Engineer: The target is a WXG100 family type VII secretion target from Robinsoniella.

Target sequence: MEKIKVNTNRLKNDSDQVSDSITKMRSEMSKMIESVSQLDKMWDGPSSEAFAQVFQNDMDALSTLLDNLDKIYKYETTAKSKYDTCENRISQLITGIQV

Starting binder: MEEIIKLFEKFLERSYRRGRDLEEMEDEEDGGSDEAKEPIKEALKSLGRLAKATKDLIKKLKRLMEQ

Predicted complex (target, then binder):
Amino acid sequence: MEKIKVNTNRLKNDSDQVSDSITKMRSEMSKMIESVSQLDKMWDGPSSEAFAQVFQNDMDALSTLLDNLDKIYKYETTAKSKYDTCENRISQLITGIQV
Amino acid sequence: MEEIIKLFEKFLERSYRRGRDLEEMEDEEDGGSDEAKEPIKEALKSLGRLAKATKDLIKKLKRLMEQ
Repeated sequence: MEKIKVNTNRLKNDSDQVSDSITKMRSEMSKMIESVSQLDKMWDGPSSEAFAQVFQNDMDALSTLLDNLDKIYKYETTAKSKYDTCENRISQLITGIQV
Repeated sequence: MEEIIKLFEKFLERSYRRGRDLEEMEDEEDGGSDEAKEPIKEALKSLGRLAKATKDLIKKLKRLMEQ
């Protein structure tokens, strides 16, 4: 149990770093989308239009990857929370019976 | 998780290709004014930051998998 608890604390810290990285990537993605939008408006030509199309496909793929990673992170956090809540409810039931 | 890491690595490779595409577009404006190249330079800067953030995320995910 102590090994599991120690590993859980390290997983939570690393998971918080991943969540921060996802947030930063979403922010940079939005800035990049805006930059490419300005490029497409100012740059008149087939190279710019072709780039914008390929770029949009890449951003859609990244958005999907970030969403999937975020769901994995939320699942791990939710599972830990449900486990901790279950133990707390059992402790409360035992305390209530004795009292 | 290994599968999602591989997909992020593929995106990082795509981002390098987009960087080369932008550089080629900038070269097509050979001898053009700085004003005409500014949108491309801004896109390159943003792409560089996005690629760095992707690389950093990949490193963190690989570290989590080694635990």

Analyst: All structures and binding effects here are computed rather than measured, so they may be mistaken.

Engineer: What does I40V/A43G/L47R do? Binder Ile40 rests on target Leu39 and Trp43, Ala43 grazes target Met32 and Ser35, and Leu47 meets that same methionine.

Analyst: It is predicted to weaken binding greatly, so the starting design remains our reference. No reliable pose emerges. Burying arginine's charge may be costly, and glycine may loosen the helix, but their effects cannot be separated.

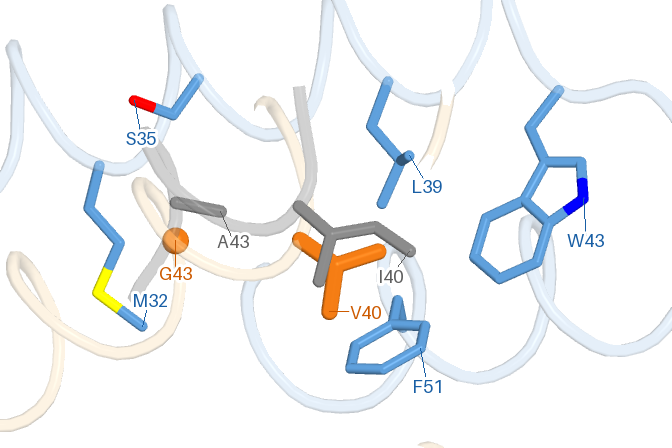
I40V and A43G near target Met32, Leu39 and Trp43, with old side chains gray, new ones orange and target residues blue. Only one of the repeated predictions is pictured each time, with dashes for its possible hydrogen bonds; a bond that most other predictions lack is treated as absent in the text.

Engineer: And L7G/F11L/A43R? Binder Leu7 touches target Leu65, while Phe11 covers target Asp58, Met59 and Leu62.

Analyst: This mutant is far less likely to bind, by the model, and its placement is uncertain. Shrinking two hydrophobic side chains probably strips packing from the first helix, and arginine may not fit at 43.

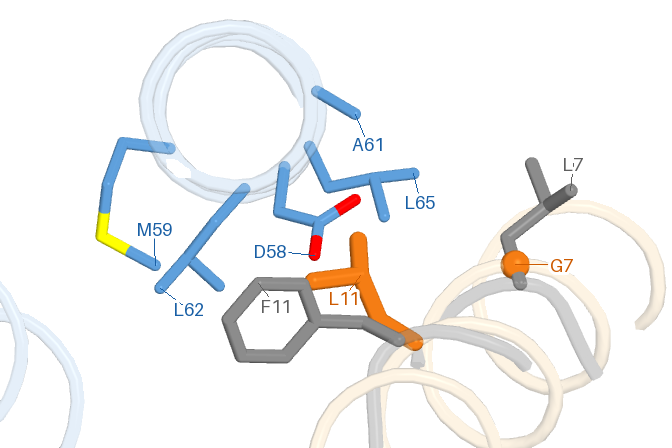
F11L and L7G beside target Asp58, Met59, Leu62 and Leu65.

Engineer: What about E29L/L47W/L57V? Besides Leu47, it replaces binder Glu29, in the loop against target Trp43, and Leu57, against target Ser21, Met25 and Leu69.

Analyst: Predicted binding weakens sharply, again without a dependable pose. Tryptophan could crowd the interface, while valine may fall short of leucine's partners.

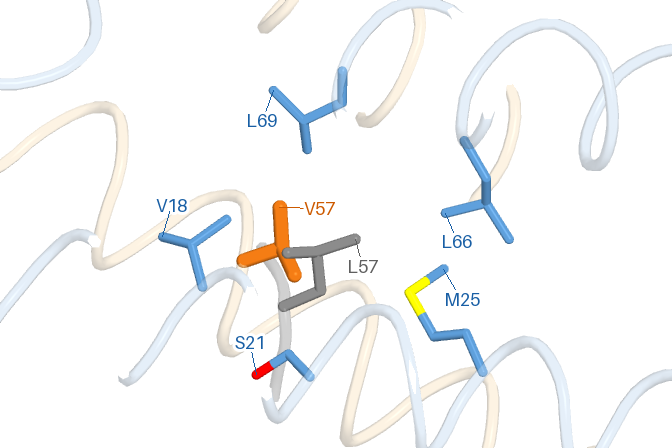
L57V among target Ser21, Met25 and Leu69.

Engineer: In R14D/M25Q/S46V, binder Arg14 starts out salt-bridged to target Asp58, Met25 lies on target Ser47, Ser48 and Phe51, and Ser46 touches target Met32 and hydrogen-bonds to Ser35. What happens?

Analyst: Binding is predicted to weaken. The pose shifts, with Gln25 bonding to target Ser47, Val46 meeting target Met32 and Phe55, and Asp14 finding no stable partner. Repulsion from target Asp58 plausibly contributes.

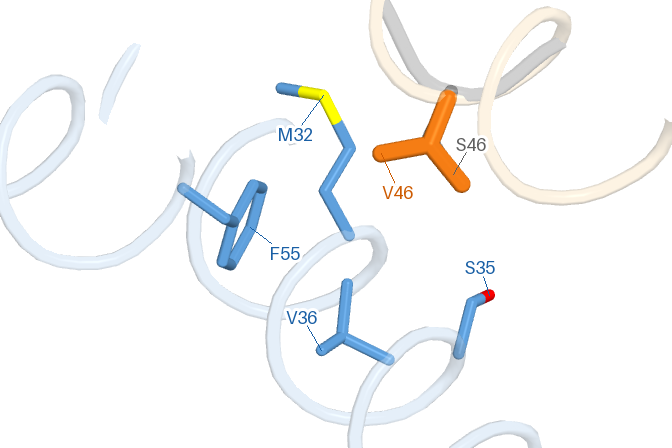
S46V near target Met32, Ser35 and Phe55, with the old binder laid onto the new pose.

Engineer: How does I4F/K60A/L64H fare? Binder Ile4 touches target Asn68 and Leu69, Lys60 reaches target Gln17 and Ser21, and Leu64 meets target Asp14.

Analyst: Predicted binding is about the same, so the reference stays. Phe4 adds target Leu65 and Ile72, and His64 finds target Tyr73 and Glu76, but Ala60 loses a hydrogen bond. Gains and losses may cancel.

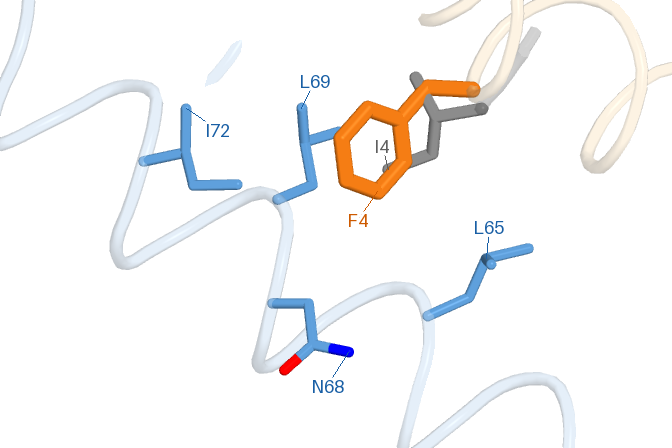
I4F beside target Leu65, Asn68, Leu69 and Ile72.

Engineer: And D21M/P39L/L64I? Binder Asp21 lies against target Phe51, and Pro39 against target Leu39 and Met42.

Analyst: This is predicted to strengthen binding and becomes the reference. Met21 covers target Phe51 and Val54, binder Leu39 adds target Gln38, and Ile64 keeps target Asp14. Methionine probably suits that nonpolar patch better than a carboxylate, and replacing proline may steady the second helix, though no substitution is isolated.

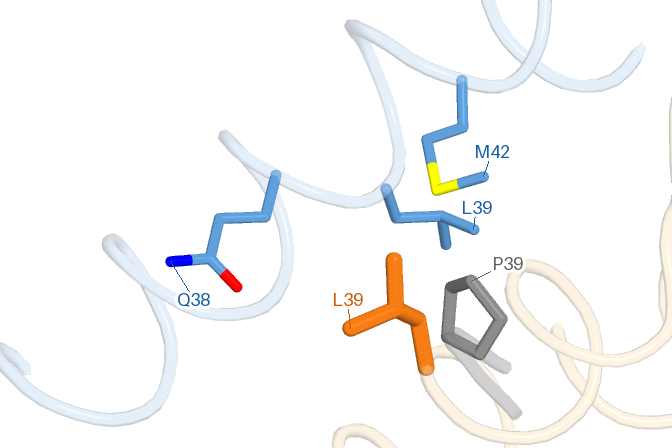
P39L against target Gln38, Leu39 and Met42.

Engineer: From there, what about M25A/A36K/S46A? Binder Met25 now spans target Trp43, Ser47, Ser48 and Phe51, Ala36 touches that tryptophan, and Ser46 contacts target Met32, bonding to its backbone.

Analyst: The mutant is more likely to bind, by the model, and takes over as the reference. Ala25 keeps only target Trp43, Lys36 lies along target Met42 and Trp43, and Ala46 stays on target Met32. Binder Leu22 and Leu50 gain target Trp43 and Met32, respectively. Small, helix-friendly alanines may let their neighbors settle closer.

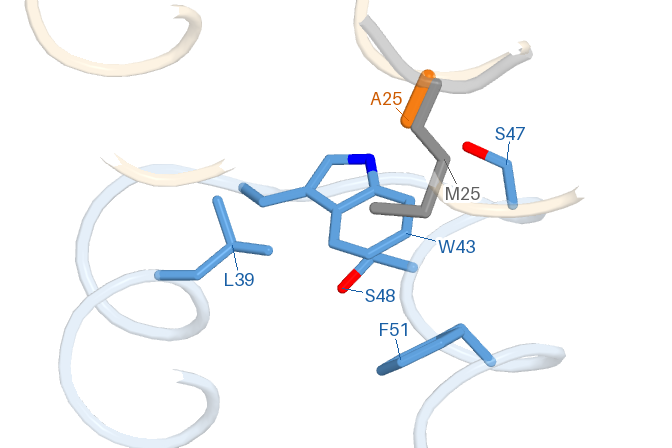
M25A near target Trp43, Ser47, Ser48 and Phe51.

Engineer: What of L22I/E28V/E42Q? Binder Leu22 touches target Trp43 and Phe51, binder Glu28 hydrogen-bonds to target Ser47, and Glu42 skims target Ser35.

Analyst: The model sees little change in binding, and the reference holds. Ile22 keeps only target Phe51, Val28 loses the hydrogen bond, and Gln42 remains peripheral. That loop bond seems dispensable.

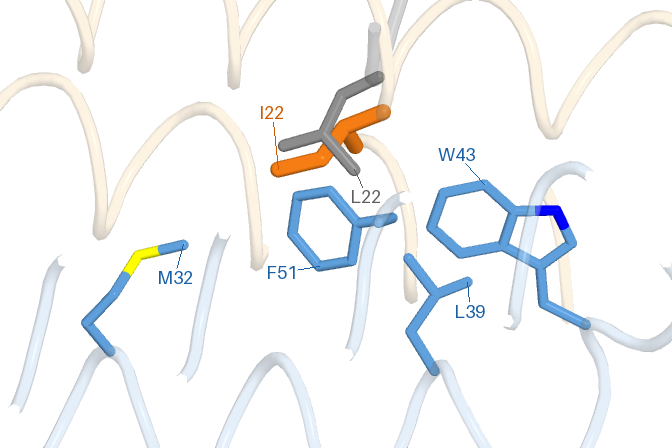
L22I beside target Trp43 and Phe51.

Engineer: And F8L/R18Q/K60T? Binder Phe8 nestles among target Leu62, Leu65, Leu66 and Leu69. Arg18 lies across target Phe51 and Val54 and pairs with Asp58, while Lys60 bonds to target Ser21.

Analyst: It is predicted to weaken binding. Leu8 retains only target Leu65, and Thr60 makes little contact. Gln18 touches target Phe51 and Phe55, trading the salt bridge for a hydrogen bond. Both the missing ring and the missing charge could matter.

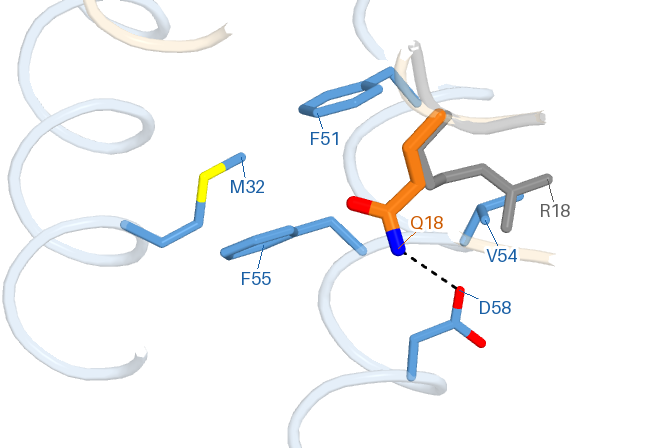
R18Q among target Phe51, Val54, Phe55 and Asp58.

Engineer: How about M1E/L7Y/L39G? Binder Met1 touches target Tyr73, Leu7 meets target Leu65, and binder Leu39 covers target Gln38, Leu39 and Met42.

Analyst: Binding becomes much less likely, by the model. Tyr7 keeps its partner, but Glu1 only brushes target Ile72, and Gly39 gives up nearly all its packing. Glycine probably leaves a gap and makes the helix floppier.

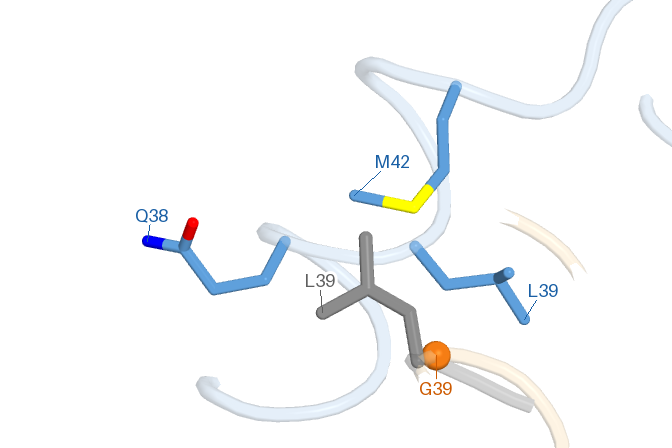
L39G facing target Gln38, Leu39 and Met42.

Engineer: What does A25Y/K36I/L50I do? Binder Ala25 and Lys36 both touch target Trp43, and Leu50 reaches target Glu28, Met32 and Leu62.

Analyst: The prediction is much weaker binding. Tyr25 adds target Ser47 and Ile36 keeps its partners, but Ile50 loses target Leu62. Binder Phe8, Phe11 and Thr54 each shed a contact too, suggesting that added bulk or branching near the backbone disturbs how the helices sit.

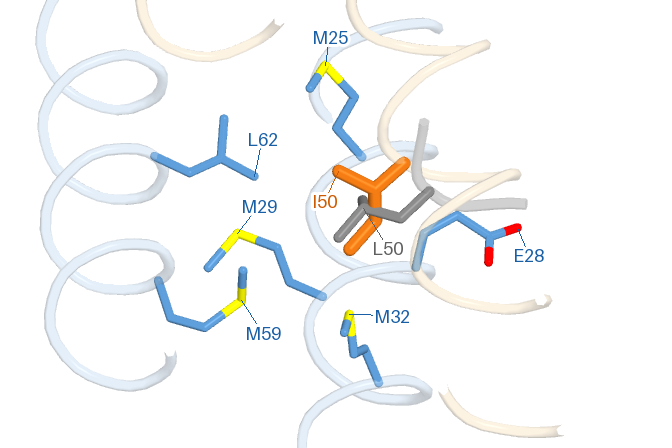
L50I among target Glu28, Met32 and Leu62.

Engineer: And F8L/M21E/L61E? Binder Phe8 sits in the target's leucine cluster, Met21 on target Ala50, Phe51 and Val54, and Leu61 on target Leu69.

Analyst: This one is less likely to bind, by the model. Leu8 again keeps just target Leu65, and Glu21 just target Phe51. Glu61 holds its contact and bonds to target Tyr73, which apparently cannot repay the lost hydrophobic coverage.

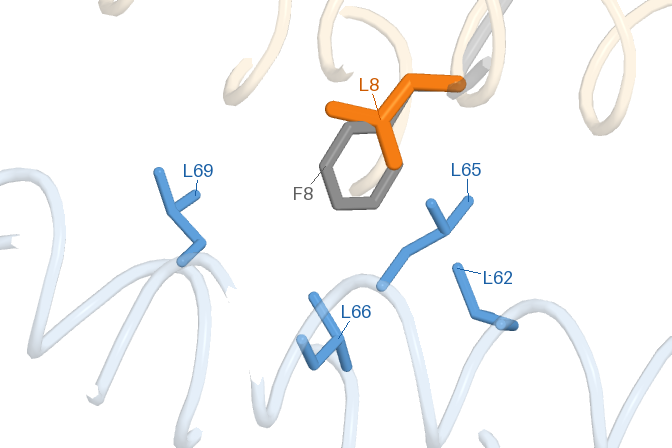
F8L amid target Leu62, Leu65, Leu66 and Leu69.

Engineer: What about R14N/A46V/K60S? Those binder positions contact target Asp58, Met32 and Ser21, respectively.

Analyst: Predicted binding hardly moves, so the reference stands. Val46 adds target Lys31, while Asn14 and Ser60 only graze the surface. Neither long, basic side chain appears essential.

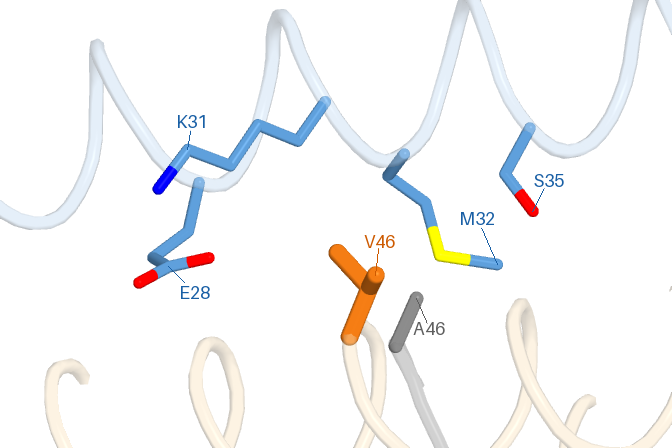
A46V near target Lys31, Met32 and Ser35.

Engineer: How does I40M/K60I/L61Q compare? Binder Ile40 rests on target Leu39, Lys60 bonds to target Ser21, and Leu61 touches target Leu69.

Analyst: It is about as likely to bind, by the model, and is not carried forward. Met40 adds target Trp43, Ile60 loses the hydrogen bond, and Gln61 preserves its contact. Position 61 seems to tolerate a neutral polar group.

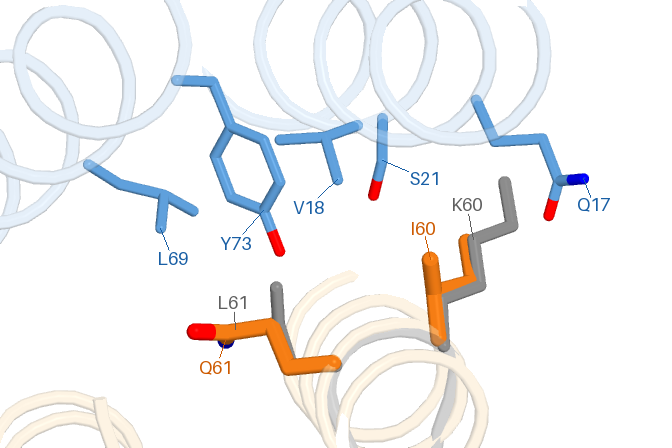
K60I and L61Q beside target Gln17, Ser21, Leu69 and Tyr73.

Engineer: And A46Q/L47Y/K60M? Along with Lys60, it replaces binder Ala46 and Leu47, which both touch target Met32.

Analyst: No real change in binding is predicted, and the reference stays. Gln46 bonds to target Glu28, Tyr47 adds target Phe51 and Phe55, and Met60 lies on target Gln17, Val18 and Ser21. However, binder Arg49 now sits near target Lys24 and Lys31, where repulsion may offset the gains.

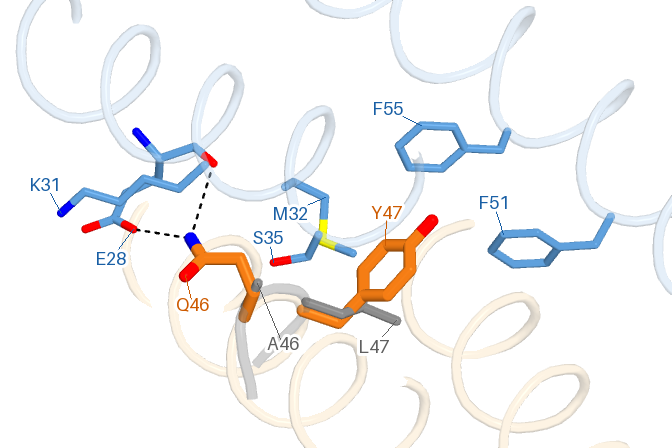
A46Q and L47Y near target Glu28, Met32, Phe51 and Phe55.

Engineer: What happens with K36P/L39I/A53E? Binder Lys36 lies along target Met42 and Trp43, binder Leu39 shares that methionine, and Ala53 brushes target Lys24 and Met25.

Analyst: Binding is predicted to weaken severely. Pro36 loses target Trp43, Ile39 keeps its partners, and Glu53 presses against both residues that alanine brushed. Proline may distort the helix, or glutamate may sit poorly beside methionine.

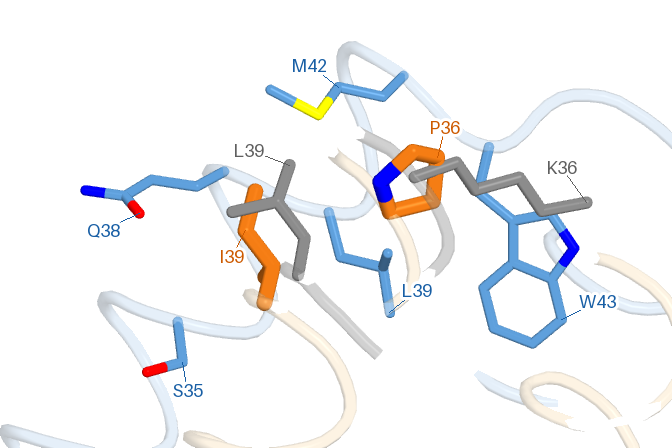
L39I and K36P beside target Gln38, Leu39, Met42 and Trp43.

Engineer: And K36M/L47W/L61I? Binder Lys36 touches target Met42 and Trp43, Leu47 meets target Met32, and Leu61 meets target Leu69.

Analyst: The model makes binding far less likely. All those contacts survive, and Trp47 adds target Phe55 and Met59, so the contacts do not explain it. Tryptophan might strain a site that accommodates tyrosine, or Lys36 might matter beyond its packing.

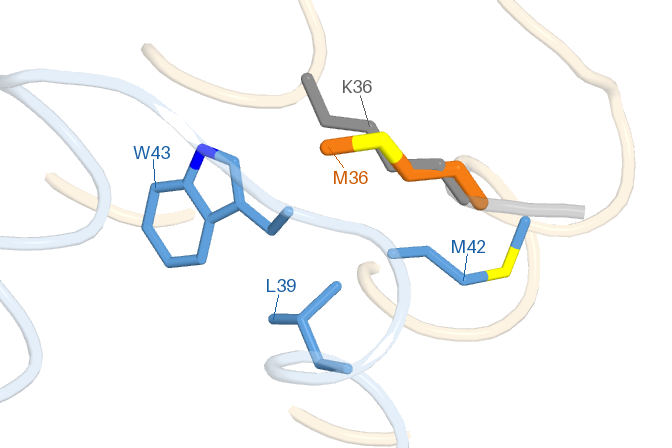
K36M near target Leu39, Met42 and Trp43.

Engineer: Which design comes out best overall?

Analyst: The reference carrying D21M/M25A/A36K/P39L/S46A/L64I, which is far more likely to bind than the start, by the model.

Its sequence: MEEIIKLFEKFLERSYRRGRMLEEAEDEEDGGSDEKKELIKEALKALGRLAKATKDLIKKLKRIMEQ

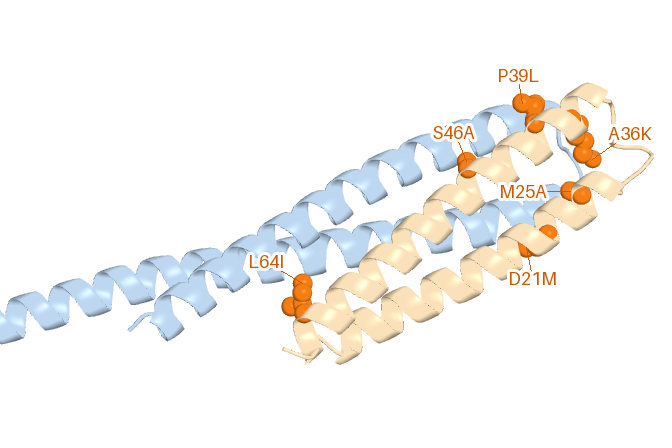
The whole final complex, with the target pale blue, the binder pale orange and side chains that differ from the start as orange spheres.

Engineer: What does this target want from a binder?

Analyst: The predictions favor two helices presenting a long hydrophobic face, though grouped substitutions make each preference an inference. On the binder's first helix, that means aromatic Phe8 and Phe11 against the target's leucine-rich stretch, Arg18 paired with target Asp58, nonpolar Met21 on target Phe51, and small Ala25 beside target Trp43.

On the second helix, they favor Lys36 and Leu39 around target Met42, alanine at 43 and 53, and leucine at 47, 50 and 57, facing target Met32 and Met25. Binder positions 46 and 60 accept varied side chains.

They disfavor acidic residues at binder positions 14 and 21, glycine or proline in the contacting helices, arginine or tryptophan at 47, and shrinking either phenylalanine. Extra contacts alone do not reliably strengthen predicted binding.